# A nanobody against a Bacillales geranylgeranyl pyrophosphate synthase

The surface covered by this nanobody ran from a loop near the target's amino terminus, across a short acidic helix, and onto a hydrophobic strand and its neighbours. The target was geranylgeranyl pyrophosphate synthase from Bacillales, possibly just one domain of it. Every structure and outcome here came from computational prediction, with no assay behind it.

Target sequence: MNNIVEVAIPEWFENDELVALSTIVDKQDAAVGVLLAGDNLDKQRSYLPVVRVYLITLQNGKYEFAKEVSAFSFNSKEEAVRFTTKFSNYSTIELFVDLFKEQINIAI

Starting nanobody: DVQLQASGGGSVQAGGSLRLSCVASQNVSTFNQLGWYRQVPGSQRERVALIFNGNLQYAGSVEGRFTISRDNAKNSIYLQMNNLKPEDSAVYYCRASDFVIYWGQGTQVTVSS

Predicted structure:
Amino acid sequence: MNNIVEVAIPEWFENDELVALSTIVDKQDAAVGVLLAGDNLDKQRSYLPVVRVYLITLQNGKYEFAKEVSAFSFNSKEEAVRFTTKFSNYSTIELFVDLFKEQINIAI
Amino acid sequence: DVQLQASGGGSVQAGGSLRLSCVASQNVSTFNQLGWYRQVPGSQRERVALIFNGNLQYAGSVEGRFTISRDNAKNSIYLQMNNLKPEDSAVYYCRASDFVIYWGQGTQVTVSS
């Protein structure tokens, strides 16, 4: 059950009109996790849809946002959604490995 | 397209209770964030309560007094507001999101001393 976690959603996240798409934590080794966020997925702004990748860390029983570690632009909402769903069963380590590989464009 | 319809506002004496309702035009189980926000004229909207992945968050000023909930069978989310104070007076809005953010129309809550 890798998408049932308690994450404190800060007000800046909502003020920036971001939406939470997926959370990825390894329940066996849960000090850190990842939250994938959508930005402009409905193309209301002049820039392309973006998926933003946030590191989240366990603080007093709840995950809190630590930092944005990467962001990816897409030509459509559908492409952004497909990107986020391929990670739904990943461990945190697998996700970071694939994200680094996506940066050098090895994975398709 | 998603429509959210908020209701249940009104006038009440301090210490009283109100329950706000927000009915969605689609199944509320499809949203991963559901929330209630409030706004006093001249100020920014502030978050009052949030459901995210089944977890609840509250503004410190309302914790212990307000309860957010949802009823999937009625496509509704609720805000139970107890022990109301004059500073709780505001227009209250419901919000839902999946890949897109949707806002409801406001409902006025007025708490008199």

Numbering is sequential along each chain and follows no antibody scheme. Initially, the binder's CDR2 lay along the target loop from V5 to I9. Binder Q33, Y37, R47 and R95 converged on the target's helical E14, while CDR3 covered target V19, L21, L41 and V81. Each design was built on, and compared with, the best so far, called the working design.

1. N32R/F99Y was predicted to be beneficial and became the working design. In CDR1, N32 had hydrogen-bonded to the backbone of target A20, which the arginine only grazed. In CDR3, tyrosine kept the phenylalanine's packing against target L21, L41 and V81 while adding a hydroxyl. These contacts did not explain the gain.

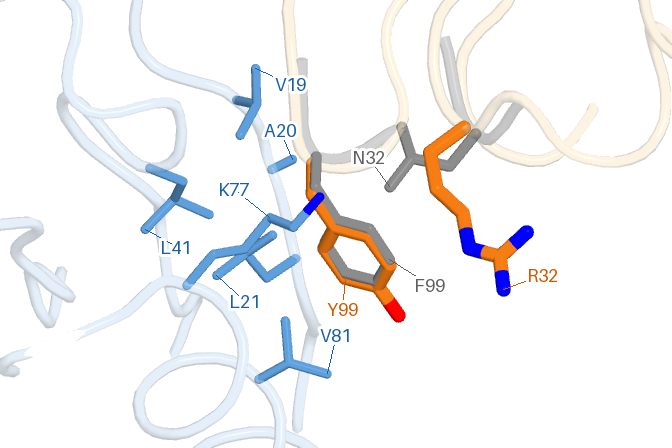
N32R and F99Y near target A20, L21, L41 and V81, with old side chains gray, new ones orange and target residues blue. Only one of the repeated predictions is pictured each time, with dashes for its possible hydrogen bonds; the text counts only contacts that most of the models share.

2. N53V/Q57Y, both in CDR2, came out far behind in the prediction. N53 had only brushed target I4, but Q57 had packed against A8 and hydrogen-bonded to the backbone of I9. The variant could not be placed reliably, perhaps because a rigid ring could not replace that amide.

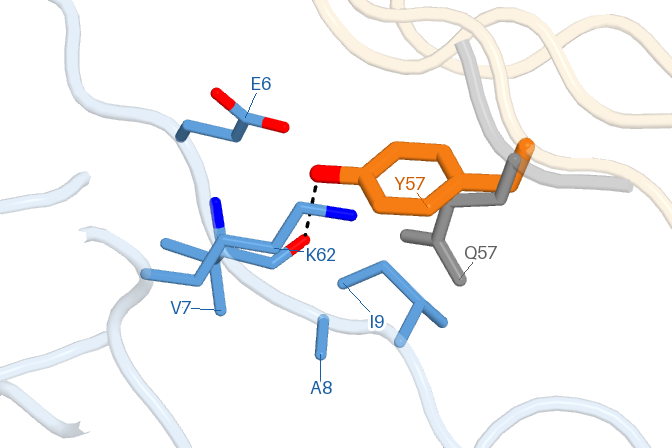
Q57Y beside target V7, A8 and I9.

3. R95Y/D98L, in CDR3, was predicted to be very harmful, leaving the binding geometry uncertain. R95 had formed a salt bridge with target E14, whereas D98 had scarcely met the strand from V19 to L21. Removing the positive partner of that glutamate seemed the likelier cause.

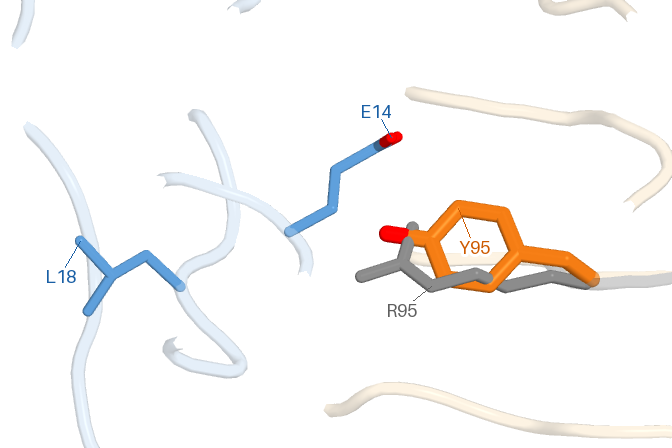
R95Y near target E14 and L18, overlaid on the earlier pose.

4. L50G/S97W was predicted to weaken binding greatly, and no dependable complex emerged. L50 in CDR2 had rested on target I9, and S97 in CDR3 on V19. Glycine may have left a hollow over the former, or tryptophan may have crowded the latter.

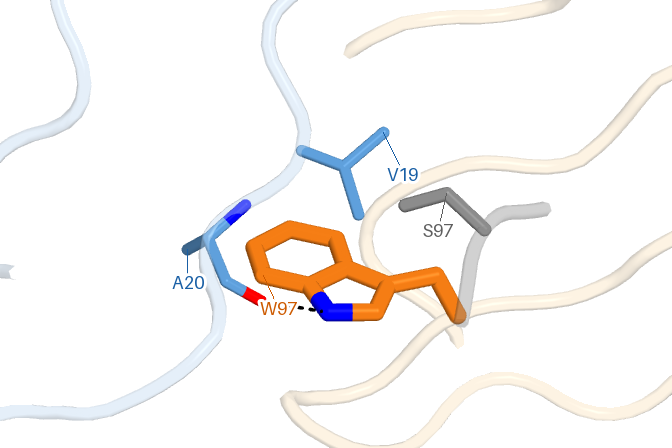
S97W beside target V19 and A20.

5. Q33E/S97M was strongly deleterious in the prediction, with no trustworthy placement. Q33 in CDR1 had sat loosely among target I9, F13, E14 and the residues from L18 to A20. A negative charge there could repel E14, although methionine might also have been too large for the spot where S97 met target V19.

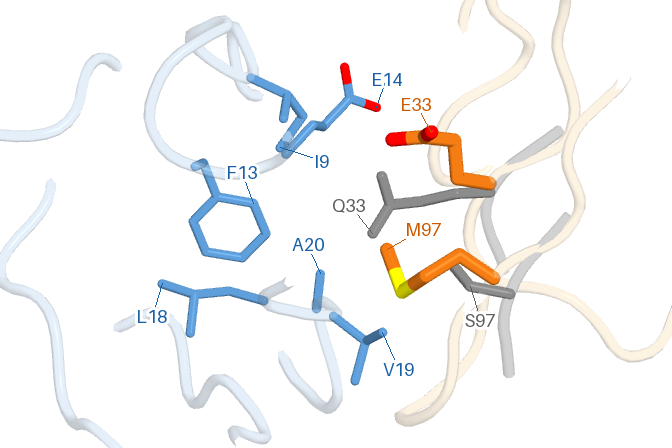
Q33E and S97M near target F13, E14 and V19, overlaid on the earlier pose.

6. N55Y/R95Y fell far behind in the prediction. N55 in CDR2 had leaned on target E6, and R95 had paired with E14. The model could not settle on an arrangement, as with the earlier R95Y design, which again cast suspicion on removing the salt bridge.

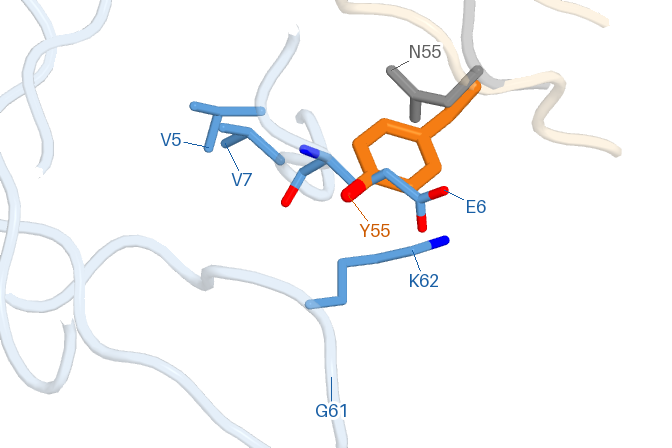
N55Y near target V5, E6 and V7, overlaid on the earlier pose.

7. N53Q/L56A was predicted to strengthen binding greatly and became the working design. Where N53 had hardly reached target I4, glutamine packed against it and hydrogen-bonded to T23 and the V5 backbone. Binder F52 also gained contact with T23, while R47 lost its packing on target E11. Position 56 had no steady contact before or after, so the longer amide was the plausible, though unproven, source of the gain.

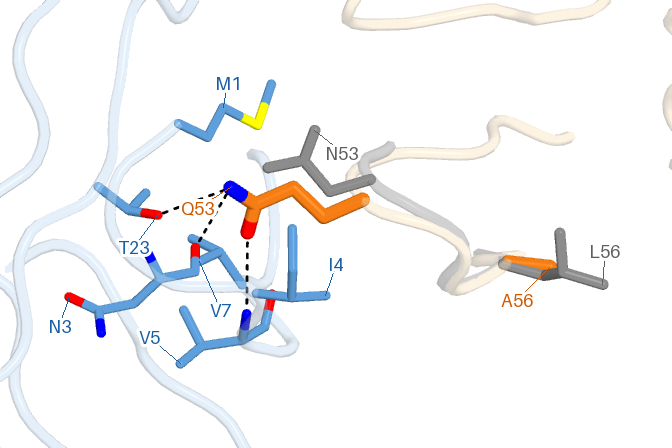
N53Q and L56A with target I4, V5 and T23.

8. N55M/Y99F was predicted to be harmful. Methionine added target V5 to the asparagine's contact with E6, and phenylalanine covered L21, L41 and V81 just as tyrosine had. No contact was lost to explain the decline, though both changes removed a polar group.

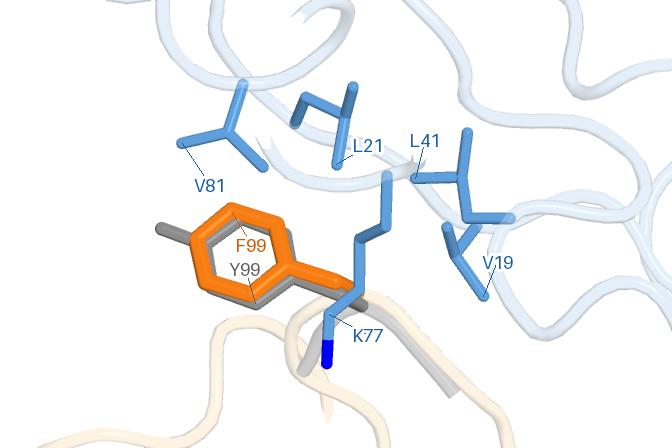
Y99F among target L21, L41, K77 and V81.

9. For F52V/Q57Y, the prediction was strongly deleterious and the docking doubtful. The ring of F52 in CDR2 had spanned target V7, I9, A20, T23 and L35, a largely hydrophobic patch that valine was probably too small to cover. Q57Y also removed the amide bonded to the target's I9 backbone.

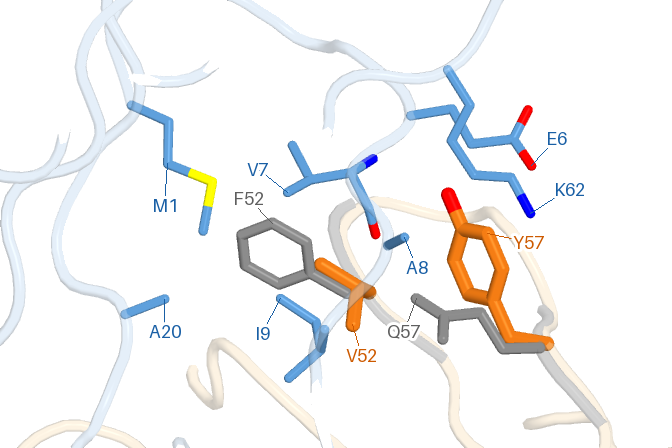
F52V and Q57Y near target V7, A8, I9 and A20, overlaid on the earlier pose.

10. Q33M/V100G came out ahead in the prediction and was carried forward as the working design. Glutamine's hydrogen bond to target E14 gave way to methionine packing against I9, F13 and E14, suggesting that this recess suited a flexible nonpolar chain. Glycine in CDR3 largely gave up the valine's contact with target D42. Binder R32 gained a hydrogen bond to target A20 and R47 engaged E11, while some packing by R47, F52 and Q57 was lost.

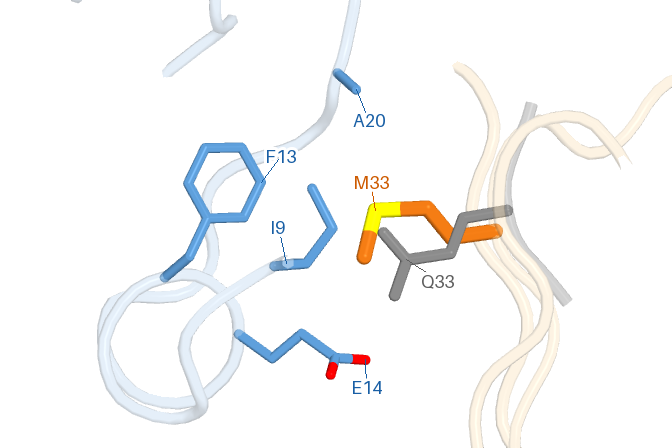
Q33M among target I9, F13, E14 and A20.

11. R32I/I101V was predicted to weaken binding sharply. R32 had packed on target L21 and hydrogen-bonded to the A20 and L21 backbone; isoleucine, short and uncharged, kept only the packing. In CDR3, valine barely reached target E17 and V19, which I101 had covered. Either shortening could have outweighed the extra packing gained by binder M33 and F52.

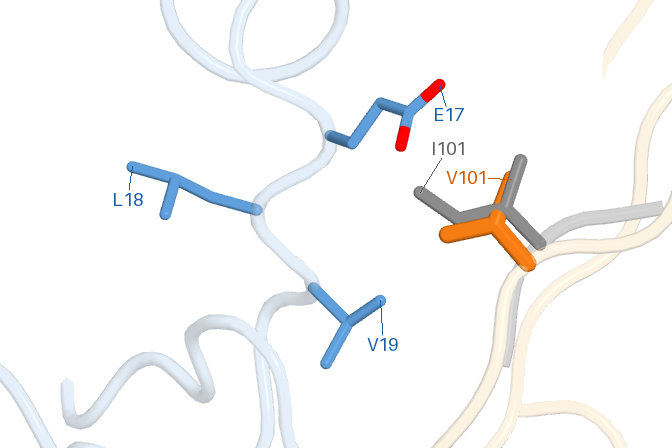
I101V beside target E17, L18 and V19.

12. R32F/Y99F was also far inferior in the prediction. F32 packed on target L21 without the arginine's hydrogen bonds, while F99 kept the tyrosine's contacts with L21, L41, K77 and V81. Binder M33 and L50 even gained packing, so position 32 may have needed more than a hydrophobic surface.

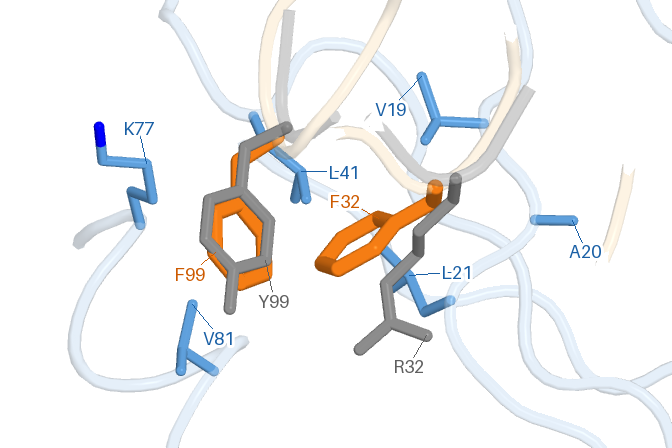
R32F and Y99F near target A20, L21, K77 and V81.

13. The prediction for L50A/G100N was deleterious. Alanine lost the leucine's contact with target I9 and only skimmed E14, and binder M33 slipped off target F13. Asparagine, like the glycine before it, made only glancing contacts, so thinner hydrophobic packing was the more probable explanation.

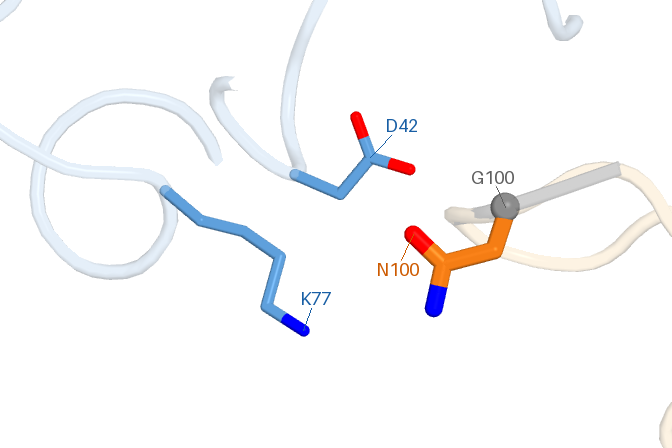
G100N near target D42 and K77.

14. Q53W/N55Y came out behind in the prediction. Tryptophan kept a hydrogen bond to target T23 and packed on I4, while tyrosine added V5 to the contact with E6. However, binder R32, R47 and R95 each lost a hydrogen bond to the target backbone. The two rings may have nudged the whole nanobody out of position.

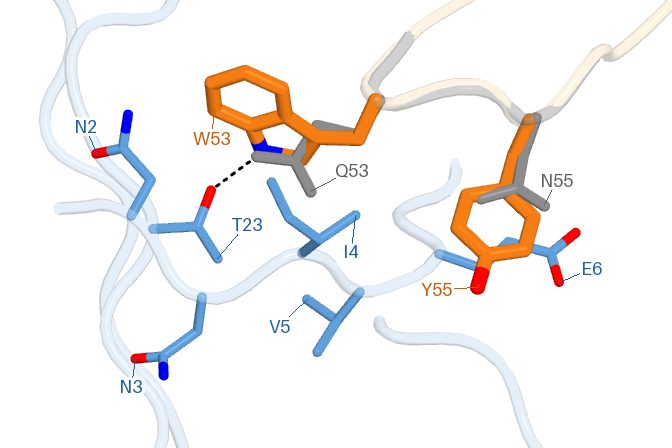
Q53W and N55Y along target I4, V5, E6 and T23.

15. F52L/Y99F was predicted to be very harmful, and its interface could not be modelled with confidence. F52 had covered target V7, I9, A20 and L35, and Y99 the patch around L21. Because earlier Y99F designs had still docked, the loss of the ring at 52 was the main suspect.

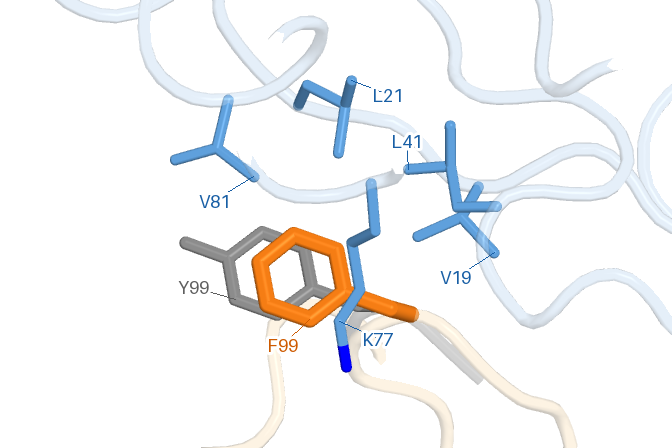
Y99F near target L21, L41, K77 and V81.

16. Y99F/I101L was predicted to weaken binding. F99 retained target L21 and V81 but lost L41 and K77, and L101 retained E17 but lost V19, despite new packing by binder M33 and S97. Leucine matches isoleucine in size, so the position of the branch may have mattered, as may the missing hydroxyl at 99.

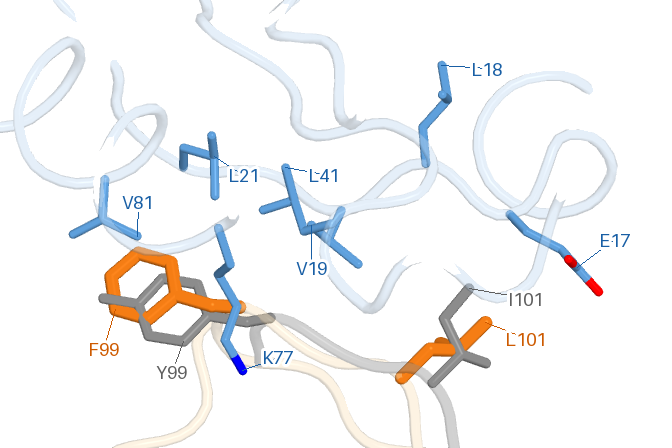
Y99F and I101L near target E17, V19, L21 and V81.

17. F52M/Y99N landed far behind in the prediction. Methionine held only target I9 from the phenylalanine's patch, and asparagine kept K77 and V81 but released L21 and L41. Binder M33, R47 and Q53 lost contacts too. Neither replacement seemed broad enough to stand in for a ring.

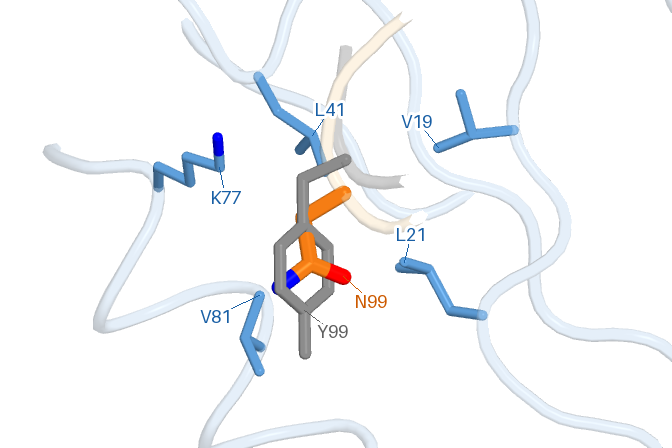
Y99N among target L21, L41, K77 and V81.

18. V28I/R32K, in CDR1, was predicted to be neutral, and the working design stayed as it was. Position 28 had no steady contact either way. Lysine packed on target A20 and L21 without the arginine's backbone hydrogen bonds, suggesting that a long, positively charged chain mattered more than those bonds.

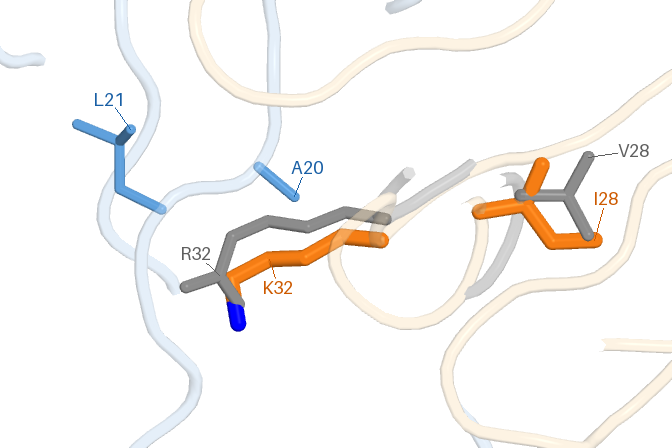
V28I and R32K with target A20 and L21.

19. F52L/I101L was predicted to be strongly deleterious, with no credible binding mode. It removed the ring spanning target V7, I9, A20 and L35 and reshaped the side chain over E17 and V19. I101L had docked in design 16, whereas neither F52L design had, again implicating position 52.

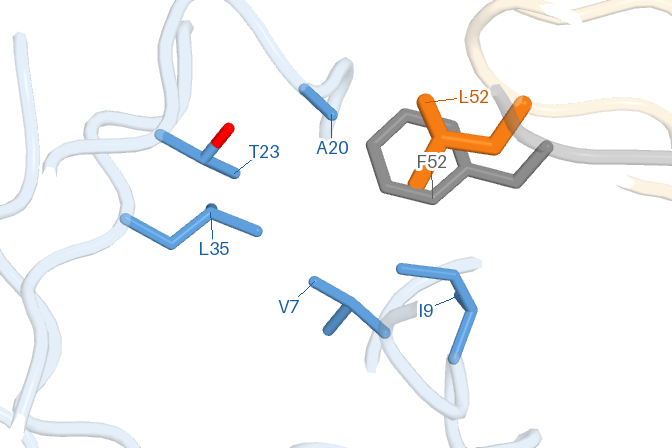
F52L facing target V7, I9, A20 and L35.

The best overall was design 10, carrying N32R/Q33M/N53Q/L56A/F99Y/V100G. It came out far ahead of the start in the prediction, with a confidently modelled interface.

Final nanobody: DVQLQASGGGSVQAGGSLRLSCVASQNVSTFRMLGWYRQVPGSQRERVALIFQGNAQYAGSVEGRFTISRDNAKNSIYLQMNNLKPEDSAVYYCRASDYGIYWGQGTQVTVSS

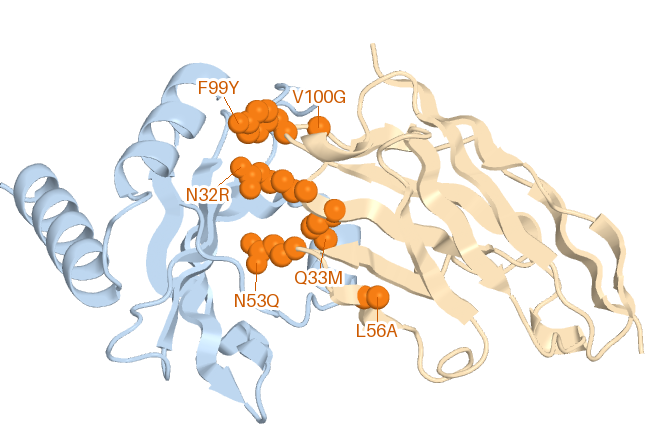
The final complex, with the target pale blue, the binder pale orange and side chains that differ from the start as orange spheres.

Because changes always came in pairs, what this target wants remained an inference. The predictions favored surrounding target E14 with binder R47, R95 and Y37, which supplied positive charge and hydrogen bonds. They favored hydrophobic cover for target I9 from binder M33, L50 and especially the ring of F52. Along the target's strand, they favored arginine or lysine at binder position 32, tyrosine at 99 and isoleucine at 101. Glutamines at 53 and 57 offered hydrogen bonds to target T23 and the I9 backbone.

The predictions argued against an acid at binder position 33, a hydrophobic residue at 32, tyrosine at 57 or 95, and smaller side chains at 50, 52, 99 or 101. Added bulk at 55 or 97 also accompanied poorer predictions, even where, as at 55, it brought extra contact.